Design review of a minibinder against toxin ParE1/3/4

The starting design was a 79-residue minibinder modelled against toxin ParE1/3/4 from Pseudomonadota. Its third helix lay across the target's helices and first strand, while its first helix met the target's amino terminus and nearby acidic residues.

Target sequence: MILLSPDAVEDVERLRLFLDQHSPVAAQRALASIWRAIERLEEFPDLGMQTEDAELRQIVVRFGASGYIVRYAVLAEARDILITRTAARPARRTSERSQ

Starting design: SYSEVVKKLKKVLAAIYEEKLKNSPLDQKGKKELKKDLKKAFKKFKKENPGFSEKDMEKAYKILSASFLLTFQLKIAAQ

Predicted complex (target, then binder):
Amino acid sequence: MILLSPDAVEDVERLRLFLDQHSPVAAQRALASIWRAIERLEEFPDLGMQTEDAELRQIVVRFGASGYIVRYAVLAEARDILITRTAARPARRTSERSQ
Amino acid sequence: SYSEVVKKLKKVLAAIYEEKLKNSPLDQKGKKELKKDLKKAFKKFKKENPGFSEKDMEKAYKILSASFLLTFQLKIAAQ
Repeated sequence: MILLSPDAVEDVERLRLFLDQHSPVAAQRALASIWRAIERLEEFPDLGMQTEDAELRQIVVRFGASGYIVRYAVLAEARDILITRTAARPARRTSERSQ
Repeated sequence: SYSEVVKKLKKVLAAIYEEKLKNSPLDQKGKKELKKDLKKAFKKFKKENPGFSEKDMEKAYKILSASFLLTFQLKIAAQ
């Protein structure tokens, strides 16, 4: 089962609202990309790269020129996937405009 | 305990979420119906579990319902 923490819910809603104000099509595409990536974690819980925290993994979801980070934990009980945070990748000079 | 509340409430709300996915169109109308169904089930859950802290039940419901509603919204976007 996929579960989102309160922080993750806030992160995704912030992205949705921001994109929807500028381009509803971009918002729909970004959310679809995020869901498809999260959905794969149910089948492949170990797909993400391990972070500095041994309990946390992350994947990068691509839409446009930028990436969007999804951090998650695999819970021991029932191997549920807890999405703990999401965020745009840290800005770089060449990718700053791609948010 | 709080963890017992979350475990039991999650099971109830997950069943409603899965039923909605199976039997309703993936659209904003279906999301509004899911929100109503989750709230109705939570009112019933509180009535059936008077031994749990109401504060714990409200906190668990806020967290779990937001998660299920956002997941439904993401599936709408991905169809």

On binder helix 3, Ser67 hydrogen-bonded to the backbone of target Leu4, and Thr71, Leu74, Lys75 and Ala78 surrounded target Trp35. On helix 1, Lys7 and Lys10 formed salt bridges with target Glu77 and Asp80, respectively. However plausible, the structures and binding effects described here were computed, not measured.

Each variant was made by editing the running best, initially the starting design, and was compared with it. Edits were carried forward only where stated.

1. Isoleucine 63 to glutamine and alanine 66 to threonine changed residues that rested on target Pro6 and grazed target Val9, respectively. The variant ranked lower. Both contacts persisted, leaving the cause unclear, though polar groups may have suited this nonpolar patch poorly.

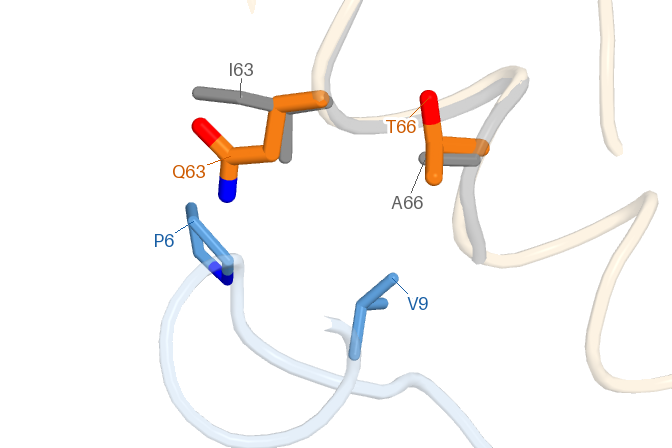
Isoleucine 63 to glutamine and alanine 66 to threonine beside target Pro6 and Val9, with old side chains gray, new ones orange and target residues blue. In every panel, a dashed line is a polar contact in that particular model; the text follows the consensus of the predictions, so the two can differ.

2. Leucine 70 to alanine shortened a side chain that lay against target Leu4, Val9 and Val12. The predicted effect was positive, and the variant became the running best. Ala70 touched only Val9, and binder Ala77 lost target Ala32, but binder Ser67, Leu74 and Lys7 gained packing against target Leu4, Val12 and Glu77, respectively. Removing bulk probably let neighbouring residues settle closer.

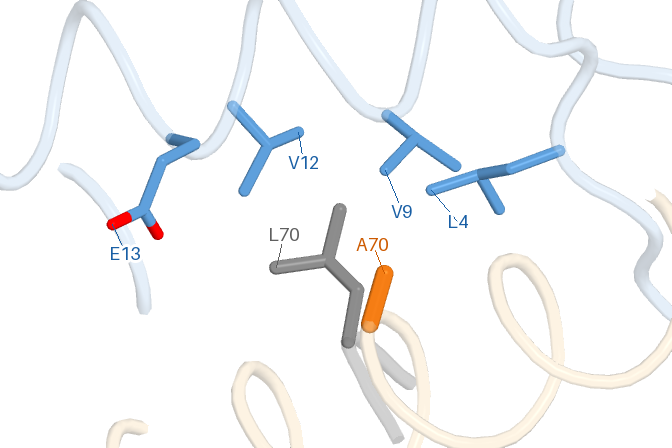
Leucine 70 to alanine, with target Leu4, Val9, Val12 and Glu13.

3. Phenylalanine 68 to glutamate and leucine 74 to lysine replaced a ring touching target Met1 and a side chain among target Val12, Leu31 and Trp35. The calculation strongly disfavored the pair. No reliable pose emerged, so new contacts could not be assigned. Burying charges against hydrophobic surfaces was a likely cost, since charged groups must shed water to do so.

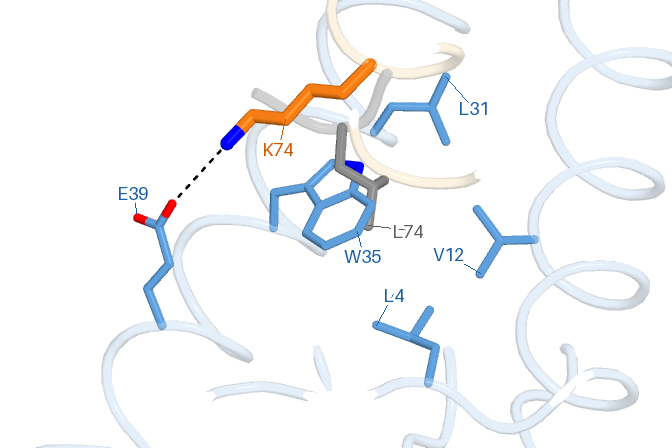
Leucine 74 to lysine, with target Val12, Leu31 and Trp35.

4. Serine 67 to proline and lysine 75 to leucine altered the hydrogen-bond partner of target Leu4 and a neighbour of target Trp35. Binding was predicted to weaken greatly, and the binder could not be placed with confidence. Proline lacks serine's hydroxyl and tends to disrupt helices, although the leucine may also have contributed.

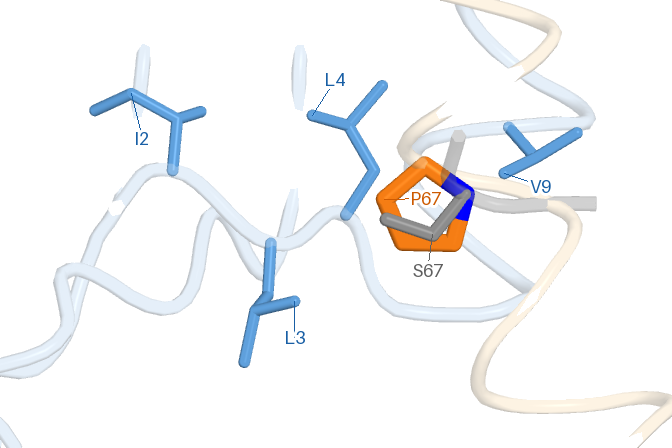
Serine 67 to proline, laid onto the earlier design's pose beside target Ile2, Leu3, Leu4 and Val9.

5. Phenylalanine 68 to methionine came with leucine 74 to tyrosine. Phe68 had touched target Met1, and Leu74 target Val12, Leu31 and Trp35. This variant ranked far lower. Those contacts remained and Tyr74 also reached target Leu4 and Ile34, while binder Lys10 lost target Leu3. The larger, hydroxyl-bearing ring may have fitted the hydrophobic site poorly despite touching more of it, but its effect was not separated from the methionine's.

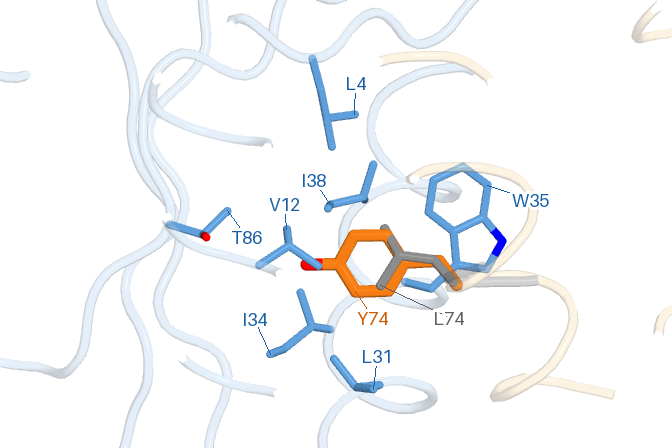
Leucine 74 to tyrosine, with target Leu4, Val12, Leu31, Ile34 and Trp35.

6. Glutamine 73 to threonine and lysine 75 to tryptophan changed residues lying against target Arg16 and Trp35, respectively. The predicted effect was negative. Trp75 touched target Trp35 and Glu39, but Thr73 made no lasting contact, and the backbone of binder Ala78 lost its hydrogen bond to target Arg36. These losses may have outweighed the added packing.

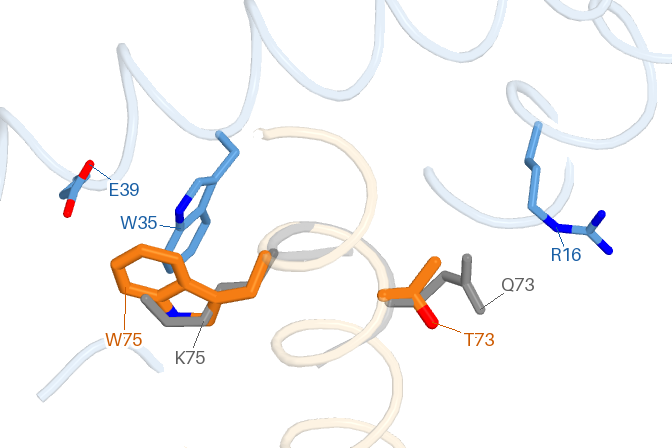
Lysine 75 to tryptophan and glutamine 73 to threonine, with target Arg16, Trp35 and Glu39.

7. Glutamine 73 to arginine was tried alone, at the position touching target Arg16. The ranking was essentially unchanged. Arg73 placed a positive charge near that of Arg16, and surrounding water may have softened the repulsion.

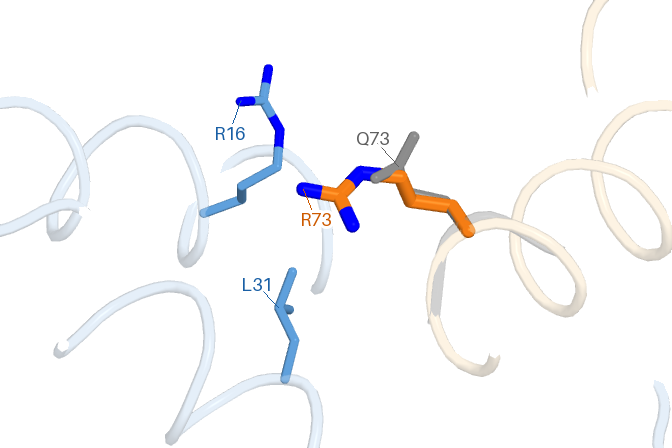
Glutamine 73 to arginine, with target Arg16 and Leu31.

8. Lysine 10 to arginine was paired with alanine 66 to serine. Lys10 had touched target Met1 and Leu3 and bridged to Asp80, while Ala66 had rested on target Val9. The calculation disfavored the variant. Both new residues kept those contacts, but binder Ala14 lost target Met1, perhaps reflecting a small displacement of helix 1.

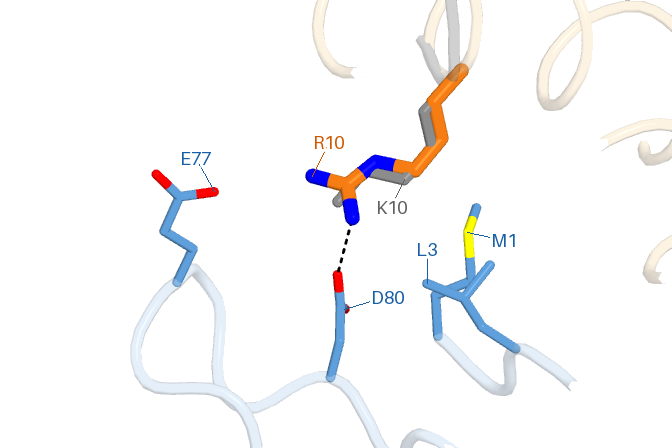
Lysine 10 to arginine, with target Met1, Leu3, Glu77 and Asp80.

9. Phenylalanine 68 to methionine and lysine 75 to tyrosine replaced partners of target Met1 and Trp35, respectively. The predicted effect was strongly negative. Each new residue kept the same partner, so the contacts did not explain the drop. Met68 also appeared in variant 5, suggesting without proving that the phenyl ring mattered.

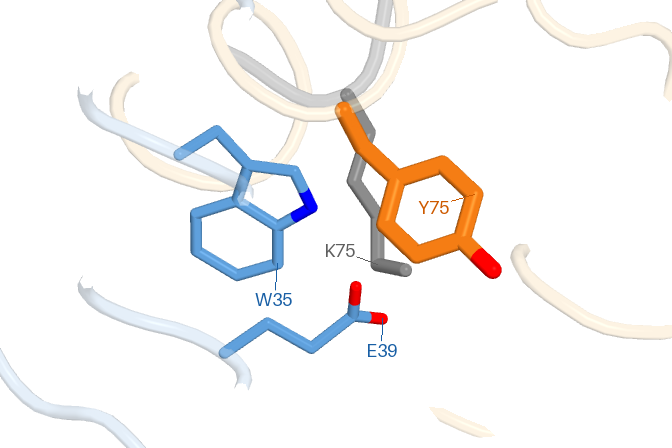
Lysine 75 to tyrosine, with target Trp35 and Glu39.

10. Lysine 10 to arginine was combined with isoleucine 63 to threonine. Lys10 had engaged target Met1, Leu3 and Asp80, and Ile63 target Pro6. The pair ranked far lower. These contacts survived, and Arg10 even added a salt bridge to target Glu77. The cause was not evident, but an extra salt bridge did not guarantee a better prediction.

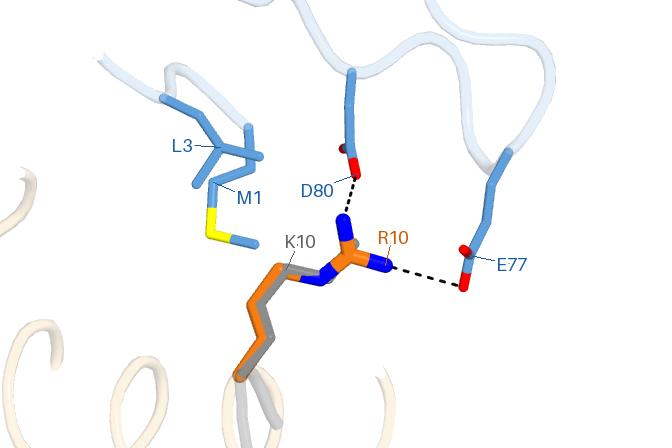
Lysine 10 to arginine beside target Met1, Leu3, Glu77 and Asp80.

11. Isoleucine 63 to alanine and lysine 75 to arginine changed side chains resting on target Pro6 and Trp35, respectively. Together they were predicted to strengthen binding, and both joined Ala70 in the running best. Ala63 only brushed Pro6, while Arg75 stayed against Trp35. Arginine's flat, charged end can stack well on tryptophan, and alanine favors helices, so either edit could have supplied the gain.

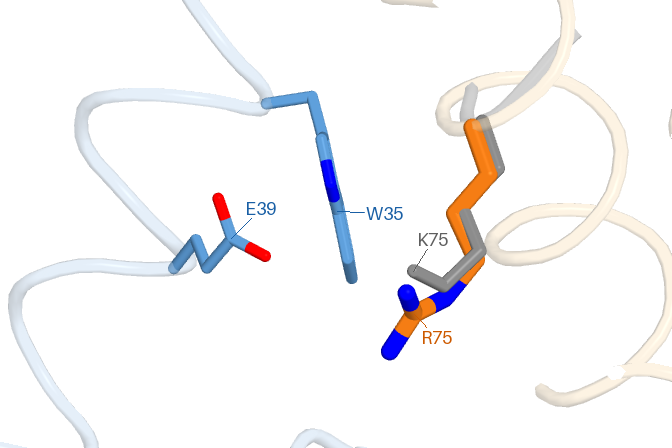
Lysine 75 to arginine, with target Trp35 and Glu39.

12. Lysine 10 to glutamine accompanied threonine 71 to isoleucine. In the new running best, Lys10 touched target Met1 and bridged to Glu77 and Asp80, while Thr71 met target Trp35. The predicted effect was about neutral. Gln10 touched target Met1 and Leu3 and hydrogen-bonded to Asp80, Ile71 added target Ile2 and Leu4, and binder Lys7 lost its packing against Glu77. Extra hydrophobic contact may have offset the lost salt bridges, or both edits may have mattered little.

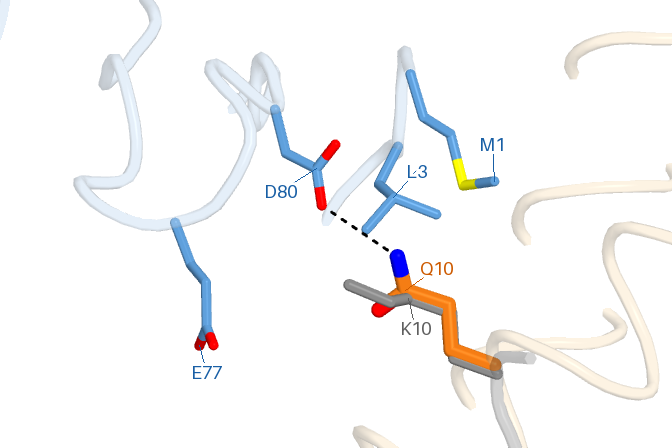
Lysine 10 to glutamine, with target Met1, Leu3, Glu77 and Asp80.

13. Threonine 71 to lysine and arginine 75 to leucine both altered neighbours of target Trp35. This combination was strongly disfavored by the calculation. Both still touched Trp35, and Lys71 also reached target Ile2 and Leu4, hydrogen-bonding to the Ile2 backbone. Binder Lys7 gained a salt bridge to target Glu77, and binder Gln73 met target Arg16. Partly burying the lysine's charge, losing the arginine, or both may have outweighed these additions.

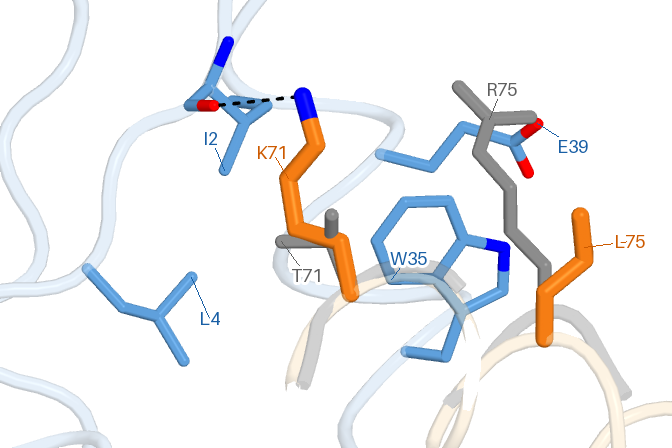
Threonine 71 to lysine and arginine 75 to leucine, with target Ile2, Leu4, Trp35 and Glu39.

14. Alanine 14 to isoleucine and phenylalanine 68 to tyrosine enlarged residues that both touched target Met1. A large weakening of binding was predicted. Both remained against Met1, and binder Ala77 gained packing against target Gln28. The contacts gave no clear reason, though crowding around Met1 was plausible.

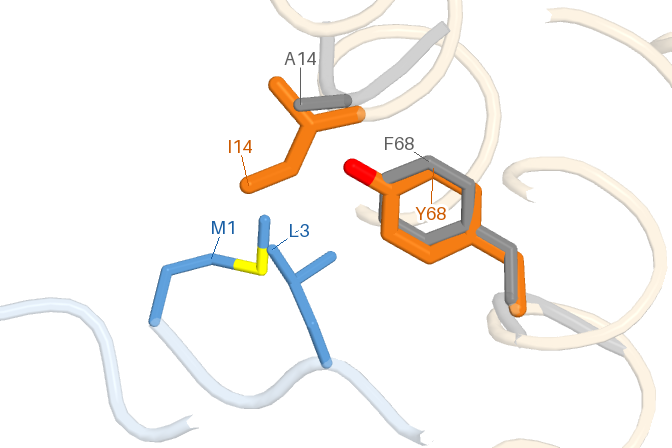
Phenylalanine 68 to tyrosine and alanine 14 to isoleucine, with target Met1 and Leu3.

15. Lysine 10 to arginine came with serine 67 to leucine. Lys10 had engaged target Met1, Glu77 and Asp80, and Ser67 the backbone of target Leu4. The variant ranked far lower and yielded no dependable pose. Like proline in variant 4, leucine could not supply serine's side-chain hydrogen bond, a plausible shared cause. However, every variant containing Arg10 had also ranked lower.

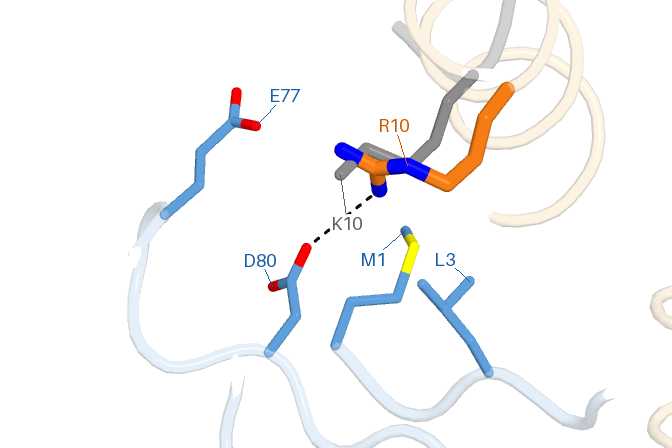
Lysine 10 to arginine near target Met1, Leu3, Glu77 and Asp80.

16. Alanine 70 to serine and glutamine 73 to arginine changed a residue touching target Val9 and one that by then had no consistent target contact. The calculation favored the pair, which entered the running best. Ser70 stayed on Val9, Arg73 lay against target Arg16 despite their like charges, and binder Lys7 gained a salt bridge to target Glu77. Serine presumably remained small enough to fit, and arginines can stack together. Arg73 alone had been neutral in an earlier design, so the gain may have come from serine or from the combination.

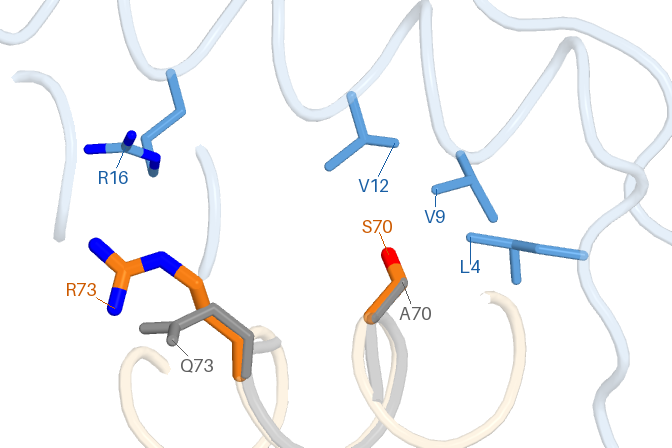
Alanine 70 to serine and glutamine 73 to arginine, with target Leu4, Val9, Val12 and Arg16.

Variant 16 was the overall best, ranking far higher than the starting design, with a confidently predicted interface. Relative to the start, it carried isoleucine 63 to alanine, leucine 70 to serine, glutamine 73 to arginine and lysine 75 to arginine.

Final design: SYSEVVKKLKKVLAAIYEEKLKNSPLDQKGKKELKKDLKKAFKKFKKENPGFSEKDMEKAYKALSASFLSTFRLRIAAQ

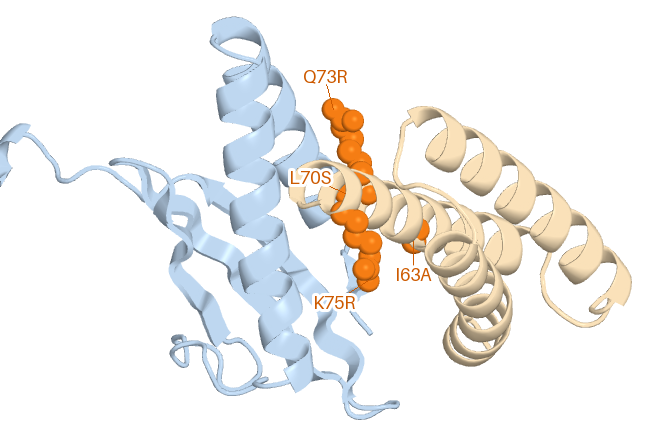
The whole final complex, with the target pale blue, the binder pale orange and side chains that differ from the start as orange spheres.

The predictions favored an interface carried by binder helix 3, with Ser67 bonded to the backbone of target Leu4, Phe68 on target Met1, and Leu74 against target Leu31 and Trp35. Beside Trp35 they favored arginine at binder position 75 and accepted uncharged threonine or isoleucine at 71. Facing target Val9, they preferred a small residue at 70, the only gain traced to a single edit. Alanine suited 14, 63 and 66, and arginine was tolerated at 73. The best model also kept backbone hydrogen bonds from binder Ala77 and Ala78 to target Gln28 and Arg36, and salt bridges from binder Lys7 and Lys10 to target Glu77 and Asp80.

The predictions disfavored variants that replaced binder Ser67, Phe68 or Leu74, enlarged Ala14, or put polar residues at 63 or 66, arginine at 10, lysine at 71, or leucine or an aromatic residue at 75. All of these came from paired edits, so each individual caution remained an inference.